A cysteine sits in the middle of this site on the target, a DUF924 domain-containing protein from Rhodospirillales. Around it lies a mostly helical surface of small and nonpolar side chains, bordered by acids and arginines. The binder is a helical minibinder of 69 residues. Every structure and binding outcome here is a computed prediction, and none comes from an assay.

Target sequence: MGVVTAAEVLAFWFGELTPGDWFSGGADIDARIRDRLADSYHAAAEGVLDAWADTSDGALALLILLDQVPRNLFRGDALAFATDARAQELATRAVARAQDLEQPVDRRLFFYLPFEHAEEIVLQDCCVALVAERIGAGQHLDYAERHREVIRRFGRFPHRNGILGRTCTAAEQEYLAQPGAGF

Starting binder: MMTPKEEREFEGVLRLLRIMVQSAVEQIDESGGDPAEKERLKARLRAMEENPADFEEALRFIARLRRYR

Predicted structure:
């Protein structure tokens, strides 16, 4: 409870949670993330923790707070995306400072996920290139390429339309009817 | 002279800028609008790619180009 340190964010995220928890966790994982990180998320969203970006560990922790944690706190709600633009700006600066390269390969993904979540083709191109070059071939590159294809086709993620109150086009409705749409 | 860390950061800026500029150029090519203005925007982007000291300016300029899509 309360705002934690950057080291505590990383110890929790990488030491207590597993990759399955990050990408396929349910209500129990959401509750654990809320209990440990909700106050830190709100501090990050308000800019109180901006100085963390001065180091690789701090930048990584801040990106997790701004890009990942709201998806656990506000599942199914527009608030899940509320700090995406801030996370994208931070990721851009962190990568420009080579802070991702100071991390082991298995942690680098979290510098690039803000780009993968962007409804902007320029950032999608960054995600694919960085994942290919700095993580390598495999499932993470496959997901990056799949996200980019959706933005190339529609300029946005159609699976967010309901949550964001956006009217689907006919093409988006066709896409959403297919198995696997929406990742 | 640059330290190894400063060299890595400089190379990181260059790589990211190249990706972003090429993507933005493709967006401009695919958009409608005045051909002369499109050529001026692309020329400015290419110049920024060659001058990495302008990285923050390049980021702001590319962000503003979202309006031309």
């Amino acid at each position: 409870m309360g705002v934690v340190t950057a080291a505590e964010v990383l110890a929790f995220w990488f030491g207590e949670l597993t990759p399955g928890d990050w990408f396929s966790g349910g209500a129990d994982i959401d509750a654990r993330i809320r209990d440990r990180l909700a106050d830190s998320y709100h501090a990050a969203a308000e800019g109180v923790l901006d100085a963390w970006a001065d180091t690789s560990d701090g930048a990584l922790a801040l990106l997790i707070l701004l890009d990942q944690v709201p998806r656990n706190l506000f599942r199914g709600d527009a608030l899940a995306f509320a700090t995406d633009a801030r996370a994208q700006e931070l990721a851009t600066r962190a990568v420009a400072r080579a802070q991702d390269l100071e991390q082991p390969v298995d942690r680098r993904l979290f510098f690039y996920l803000p780009f993968e979540h962007a409804e902007e083709i320029v950032l999608q191109d960054c995600c694919v290139a960085l994942v290919a070059e700095r993580i390598g071939a495999g499932q993470h590159l496959d997901y990056a390429e799949r996200h980019r294809e959706v933005i190339r086709r529609f300029g946005r993620f159609p699976h967010r339309n309901g949550i964001l109150g956006r009217t689907c086009t006919a093409a988006e409705q066709e896409y959403l009817a297919q198995p696997g749409a929406g990742f | 002279m640059m330290t190894p860390k400063e060299e890595r950061e400089f190379e990181g800026v260059l790589r990211l800028l190249r990706i972003m500029v090429q993507s933005a150029v493709e967006q401009i090519d695919e958009s409608g609008g005045d051909p002369a203005e499109k050529e001026r925007l692309k020329a400015r982007l290419r110049a920024m790619e060659e001058n990495p000291a302008d990285f923050e300016e390049a980021l702001r300029f590319i962000a503003r180009l979202r309006r031309y899509r």

The binder's first helix lays L16, I19 and M20 against that cysteine, the target's C126, while its third helix adds nonpolar contacts and salt bridges alongside. Below, residues numbered up to 69 are the binder's, and higher numbers are the target's. Each mutant is made from, and compared with, the best design so far, called the working design.

## G12A

Does G12A gain or lose predicted affinity? It loses a great deal. G12, in the first helix, only grazes the target's A96 and R134, and with alanine the binder cannot be placed reliably. Even a methyl group may be too much where the two proteins pass this closely.

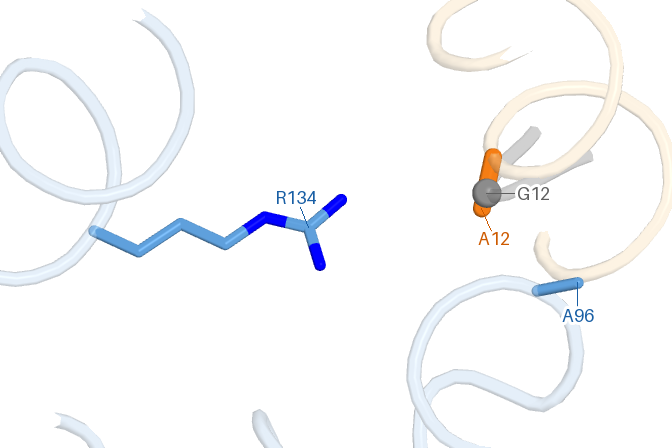
G12A near the target's A96 and R134, with the old side chain gray, the new one orange and target residues blue. These views use one predicted model apiece and draw its polar contacts as dashes; a bond that most other predictions lack is treated as absent in the text.

## E56N+R66H

Is E56N+R66H bad news for predicted binding? Yes, it is. These third-helix residues form salt bridges, E56 with the target's R93 and R66 with its E120. Asparagine keeps no lasting contact, and histidine rests against E120 and I121 without a bridge. Losing the charge pairs is the likely cost, though their shares cannot be separated.

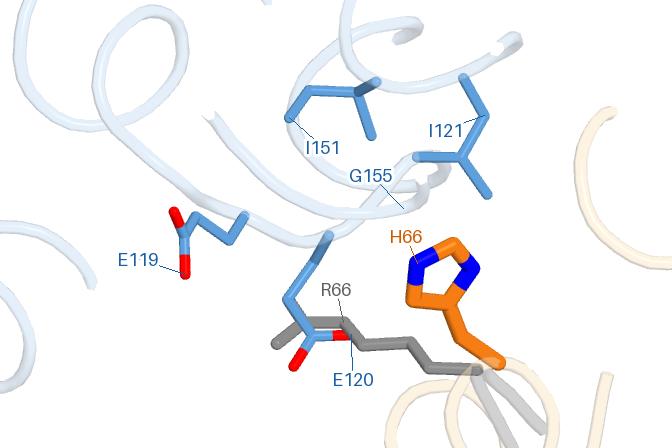
R66H near the target's E119, E120 and I121, with the old binder laid onto the new pose.

## K5F

In modelled binding, is K5F an improvement or a regression? A regression. K5, early in the first helix, brushes the target's E102, whereas phenylalanine finds no steady partner. A loose attraction between opposite charges may be worth more than so faint a contact suggests.

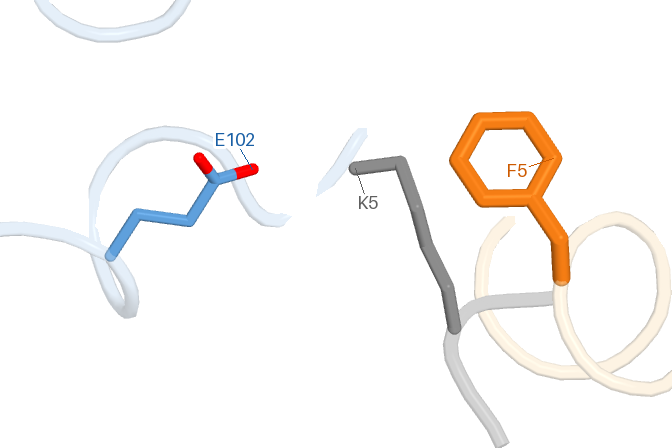
K5F and the target's E102.

## K5G+E56Q

Is K5G+E56Q expected to lose or gain affinity? It is expected to lose. Glycine gives up the brush with E102, and glutamine, shaped like glutamate but neutral, reduces the R93 salt bridge to a glancing touch. The binder's V13, L16 and I19 also lose some packing, so the pair may unsettle the seating of the first helix.

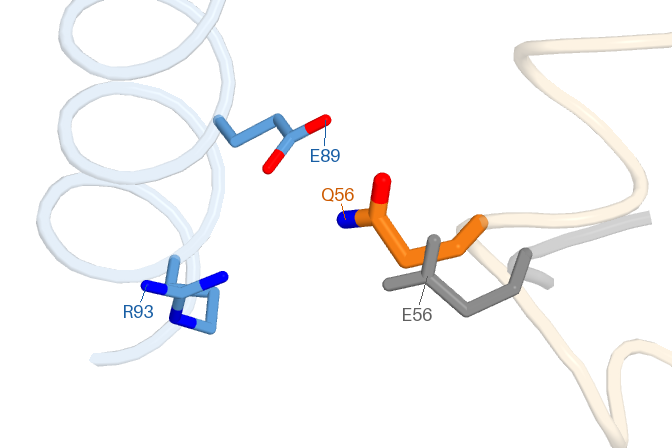
E56Q near the target's E89 and R93, with the old binder laid onto the new pose.

## E56R

Does E56R spell trouble for computed binding? Yes, it does. The salt bridge to the target's R93 becomes a meeting of two positive charges, and V13, L16 and F55 lose packing on A96 or C126. All three replacements of E56 remove its negative charge, and this one, made alone, is the clearest sign that an acid suits the position.

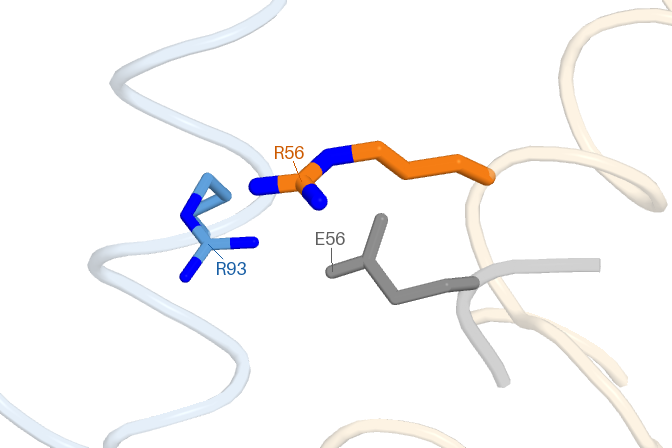
E56R and the target's R93.

## R15K+S23M

Is R15K+S23M a step forward or back in predicted binding? A long step back. In the first helix, R15 bridges to the target's E133, while S23 sits against V122 and hydrogen-bonds to D125. The mutant has no dependable bound arrangement. Methionine may be too bulky for serine's place, or lysine may reach E133 less well, but neither is tested alone.

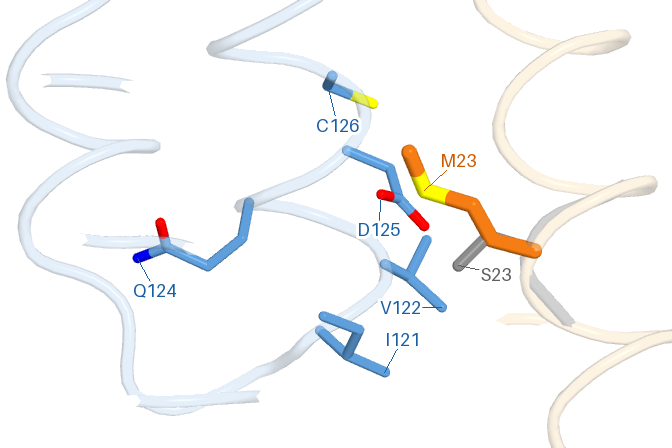
S23M laid onto the earlier pose, near the target's V122, D125 and C126.

## R8W

Does R8W raise or lower predicted affinity? It lowers it. R8, in the first helix, skims the target's A98. Tryptophan settles against both A98 and L101, but the binder's I19 loses its contact with D125. New packing at the edge may come at the expense of the fit nearer the centre.

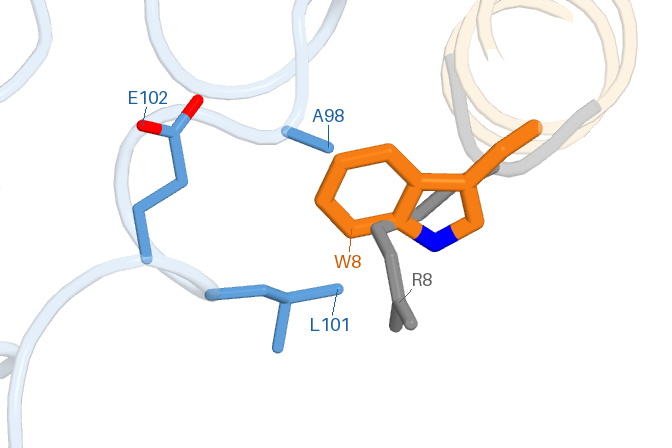
R8W beside the target's A98, L101 and E102.

## L59V

Is L59V bad news for modelled binding? No, it is good news, and this mutant becomes the working design. L59, in the third helix, leans on the target's T92, while the shorter valine makes no persistent contact. The contacts do not explain the gain, though less bulk might let the helices settle more comfortably.

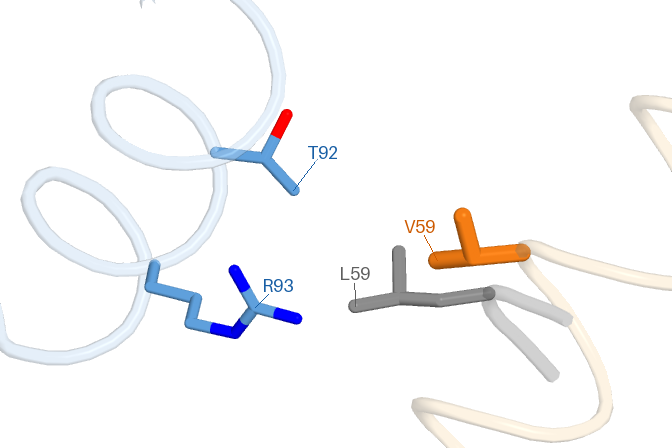
L59V near the target's T92 and R93.

## G12A+I19L

In predicted binding, is G12A+I19L an improvement or a regression? A large regression. In the working design, G12 lies just within reach of the target's V95 and A96, and I19 rests on C126 and A129. The mutant's placement is uncertain. G12A does similar harm alone, so this says little about leucine at position 19.

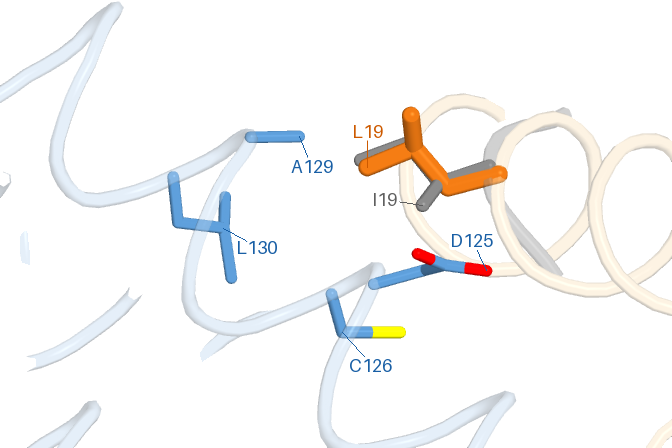
I19L laid onto the earlier pose, among the target's D125, C126, A129 and L130.

## E9F

Does E9F gain or lose computed affinity? It loses heavily. E9, in the first helix, lies against the target's R97, and phenylalanine leaves the binder without a convincing docked position. Although E9 forms no salt bridge, its negative charge plausibly suits the arginine beside it.

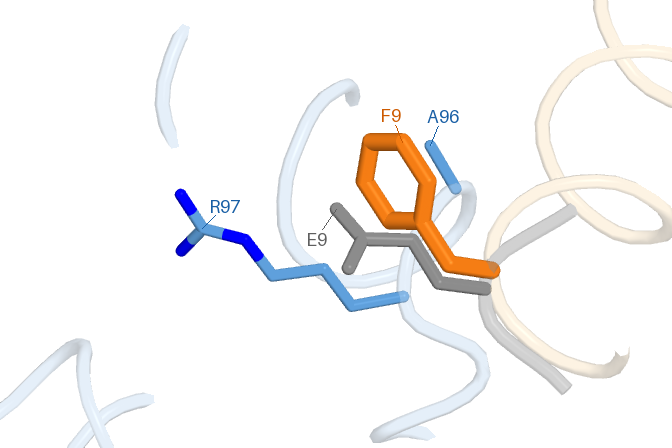
E9F beside the target's A96 and R97.

## E9R+A24V

Is E9R+A24V harmful to predicted binding? Yes, severely. Arginine replaces the acid next to the target's R97, valine enlarges a first-helix residue that only just meets V122, and no trustworthy complex emerges. Repulsion or crowding could be responsible, but loss of the glutamate would account for both this result and that of E9F.

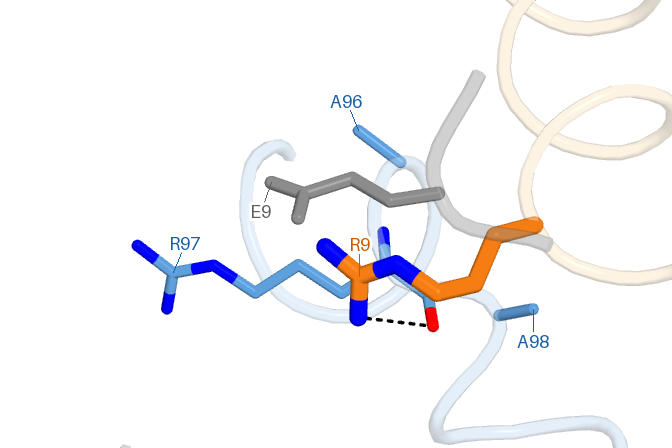
E9R near the target's A96, R97 and A98.

## A63R

Does A63R bring an improvement or a regression in modelled binding? An improvement, and it joins L59V in the working design. A63, in the third helix, has no regular contact with the target. Arginine reaches across to form a salt bridge with E120, a hydrogen bond with Q88 and packing against L123. Its long stem and charged tip appear well matched to this mixed patch.

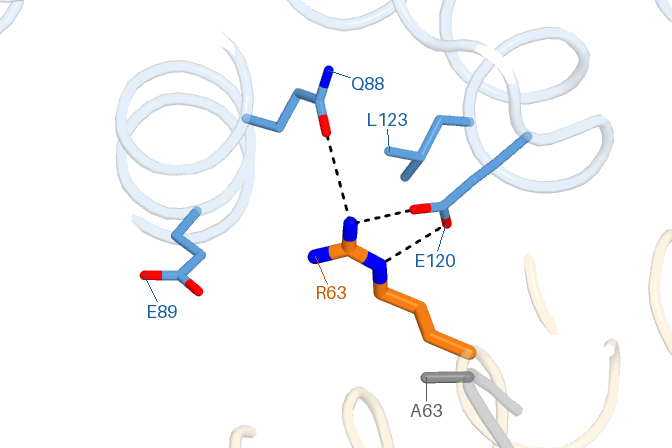
A63R with the target's Q88, E89, E120 and L123.

## R15K+L16H

Is R15K+L16H predicted to lose or gain affinity? To lose, by a wide margin. R15 pairs with the target's E133, and L16 nestles among T92, V95, A96 and C126. The mutant cannot be positioned with confidence. Polar histidine probably fits that largely nonpolar hollow poorly, but R15K has now appeared in two large losses and may share the blame.

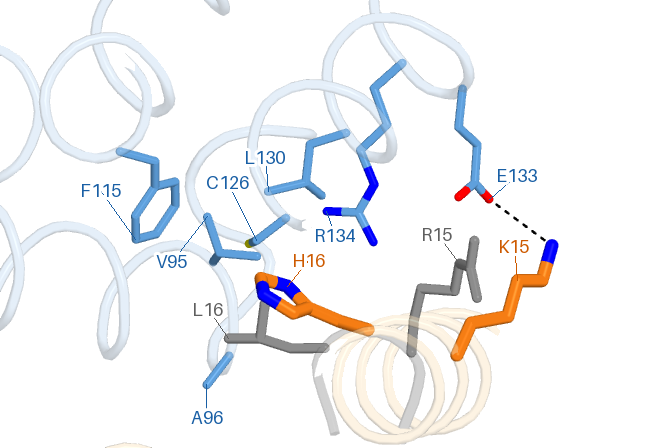
R15K+L16H near the target's V95, A96, C126 and E133.

## K5R

Is K5R bad news for expected binding? It is neither good nor bad, and the working design keeps lysine. The light touch on the target's E102 gives way to an approach toward the like-charged R97. Unlike phenylalanine or glycine, arginine preserves the positive charge, which may be what matters here.

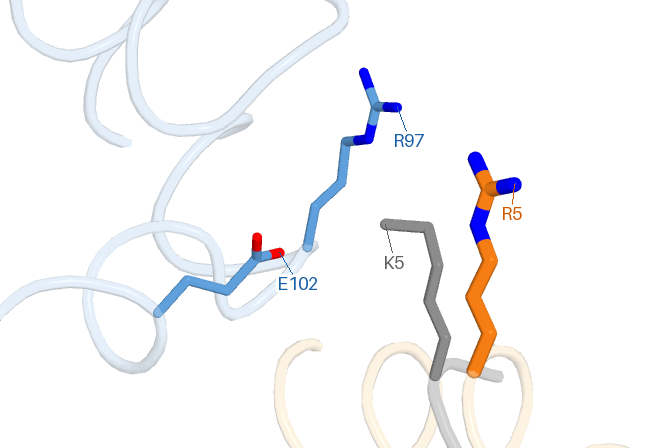
K5R with the target's R97 and E102.

## I62V

For computed binding, is I62V an advance or a setback? A setback. Both side chains reach from the third helix to the target's V122, so the contacts offer no clear explanation. Valine, one carbon smaller, may simply fill the space less well.

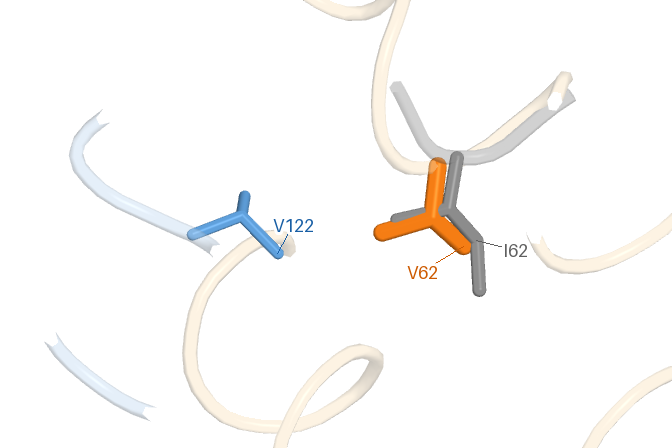
I62V beside the target's V122.

## I19R

Does I19R gain or lose predicted affinity? It loses sharply. I19 covers the target's C126, A129 and L130, and of these arginine keeps only A129. It bridges to E133, but the binder's R15 loses its own bridge there, and both arginines end up near the target's R134. The mutation seems to sacrifice central packing merely to take a neighbour's partner.

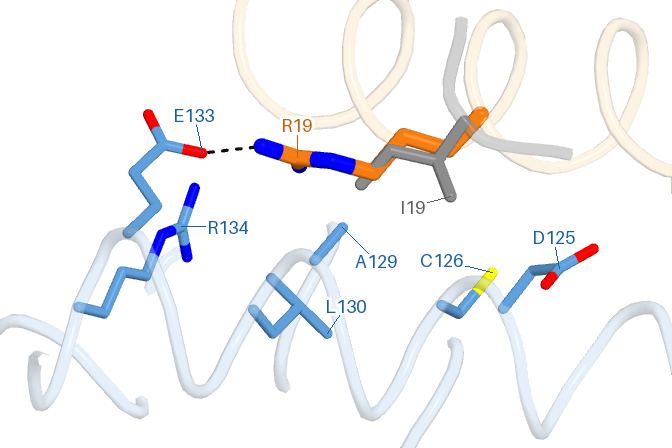
I19R among the target's C126, A129, L130, E133 and R134.

## E26R+S31R

Is E26R+S31R bad news for predicted binding? No, it is good news, and both first-helix mutations enter the working design. E26 holds a negative charge near the target's D125, and arginine turns that mismatch into a salt bridge, despite the nearby R152. Position 31 makes no sustained contact before or after. The third helix changes partners too: F55 and V59 leave T92 for R93, F55 also meets R97, and I62 leaves V122. The charge reversal is the likelier cause of the gain, but no mutant isolates it.

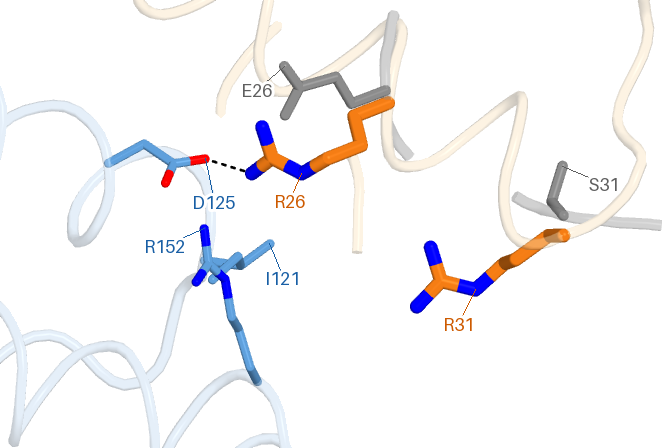
E26R+S31R with the target's I121, D125 and R152.

## The resulting design

The best design overall carries E26R+S31R+L59V+A63R: MMTPKEEREFEGVLRLLRIMVQSAVRQIDERGGDPAEKERLKARLRAMEENPADFEEAVRFIRRLRRYR

It is predicted to bind far better than the starting binder, and its interface is modelled with confidence. In this complex, R63 bridges to the target's E89 and lies near R93. R66 pairs with both E89 and E120, hydrogen-bonds to Q88 and rests on L123, while R69 hydrogen-bonds to the backbone of E119.

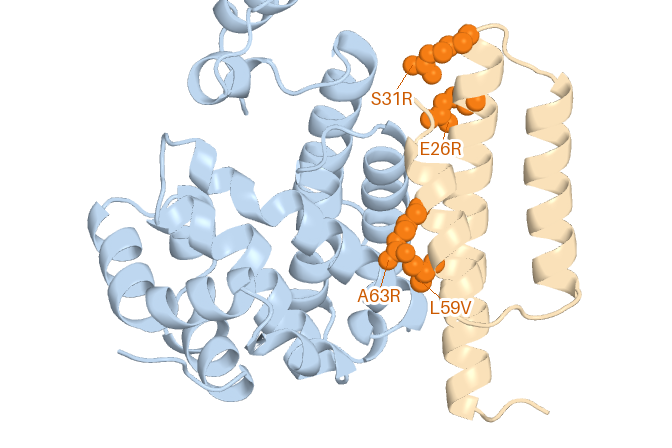
The whole final complex, with the target pale blue, the binder pale orange and side chains that differ from the start as orange spheres.

## What this target wants

The predictions favor a nonpolar centre, with the binder's L16, I19 and M20 around the target's C126, and V13 and F55 against A96. Size matters position by position: glycine is favored over alanine at 12, valine over leucine at 59, and isoleucine over valine at 62. A small hydrogen-bonding residue appears to suit position 23.

Around that centre, they favor complementary charges. That means acids at binder positions 9 and 56, facing the target's R97 and R93, and arginines at 15, 26, 63 and 66, facing its E133, D125, E89 and E120. The evidence for 15, 16, 23, 26 and 66 rests on contacts and paired mutations, and that for 13, 20 and 55 on contacts alone.

The predictions argue against charged or polar replacements in the nonpolar centre, against removing either acid, and against trading the positive residues at 5 and 8 for aromatic rings.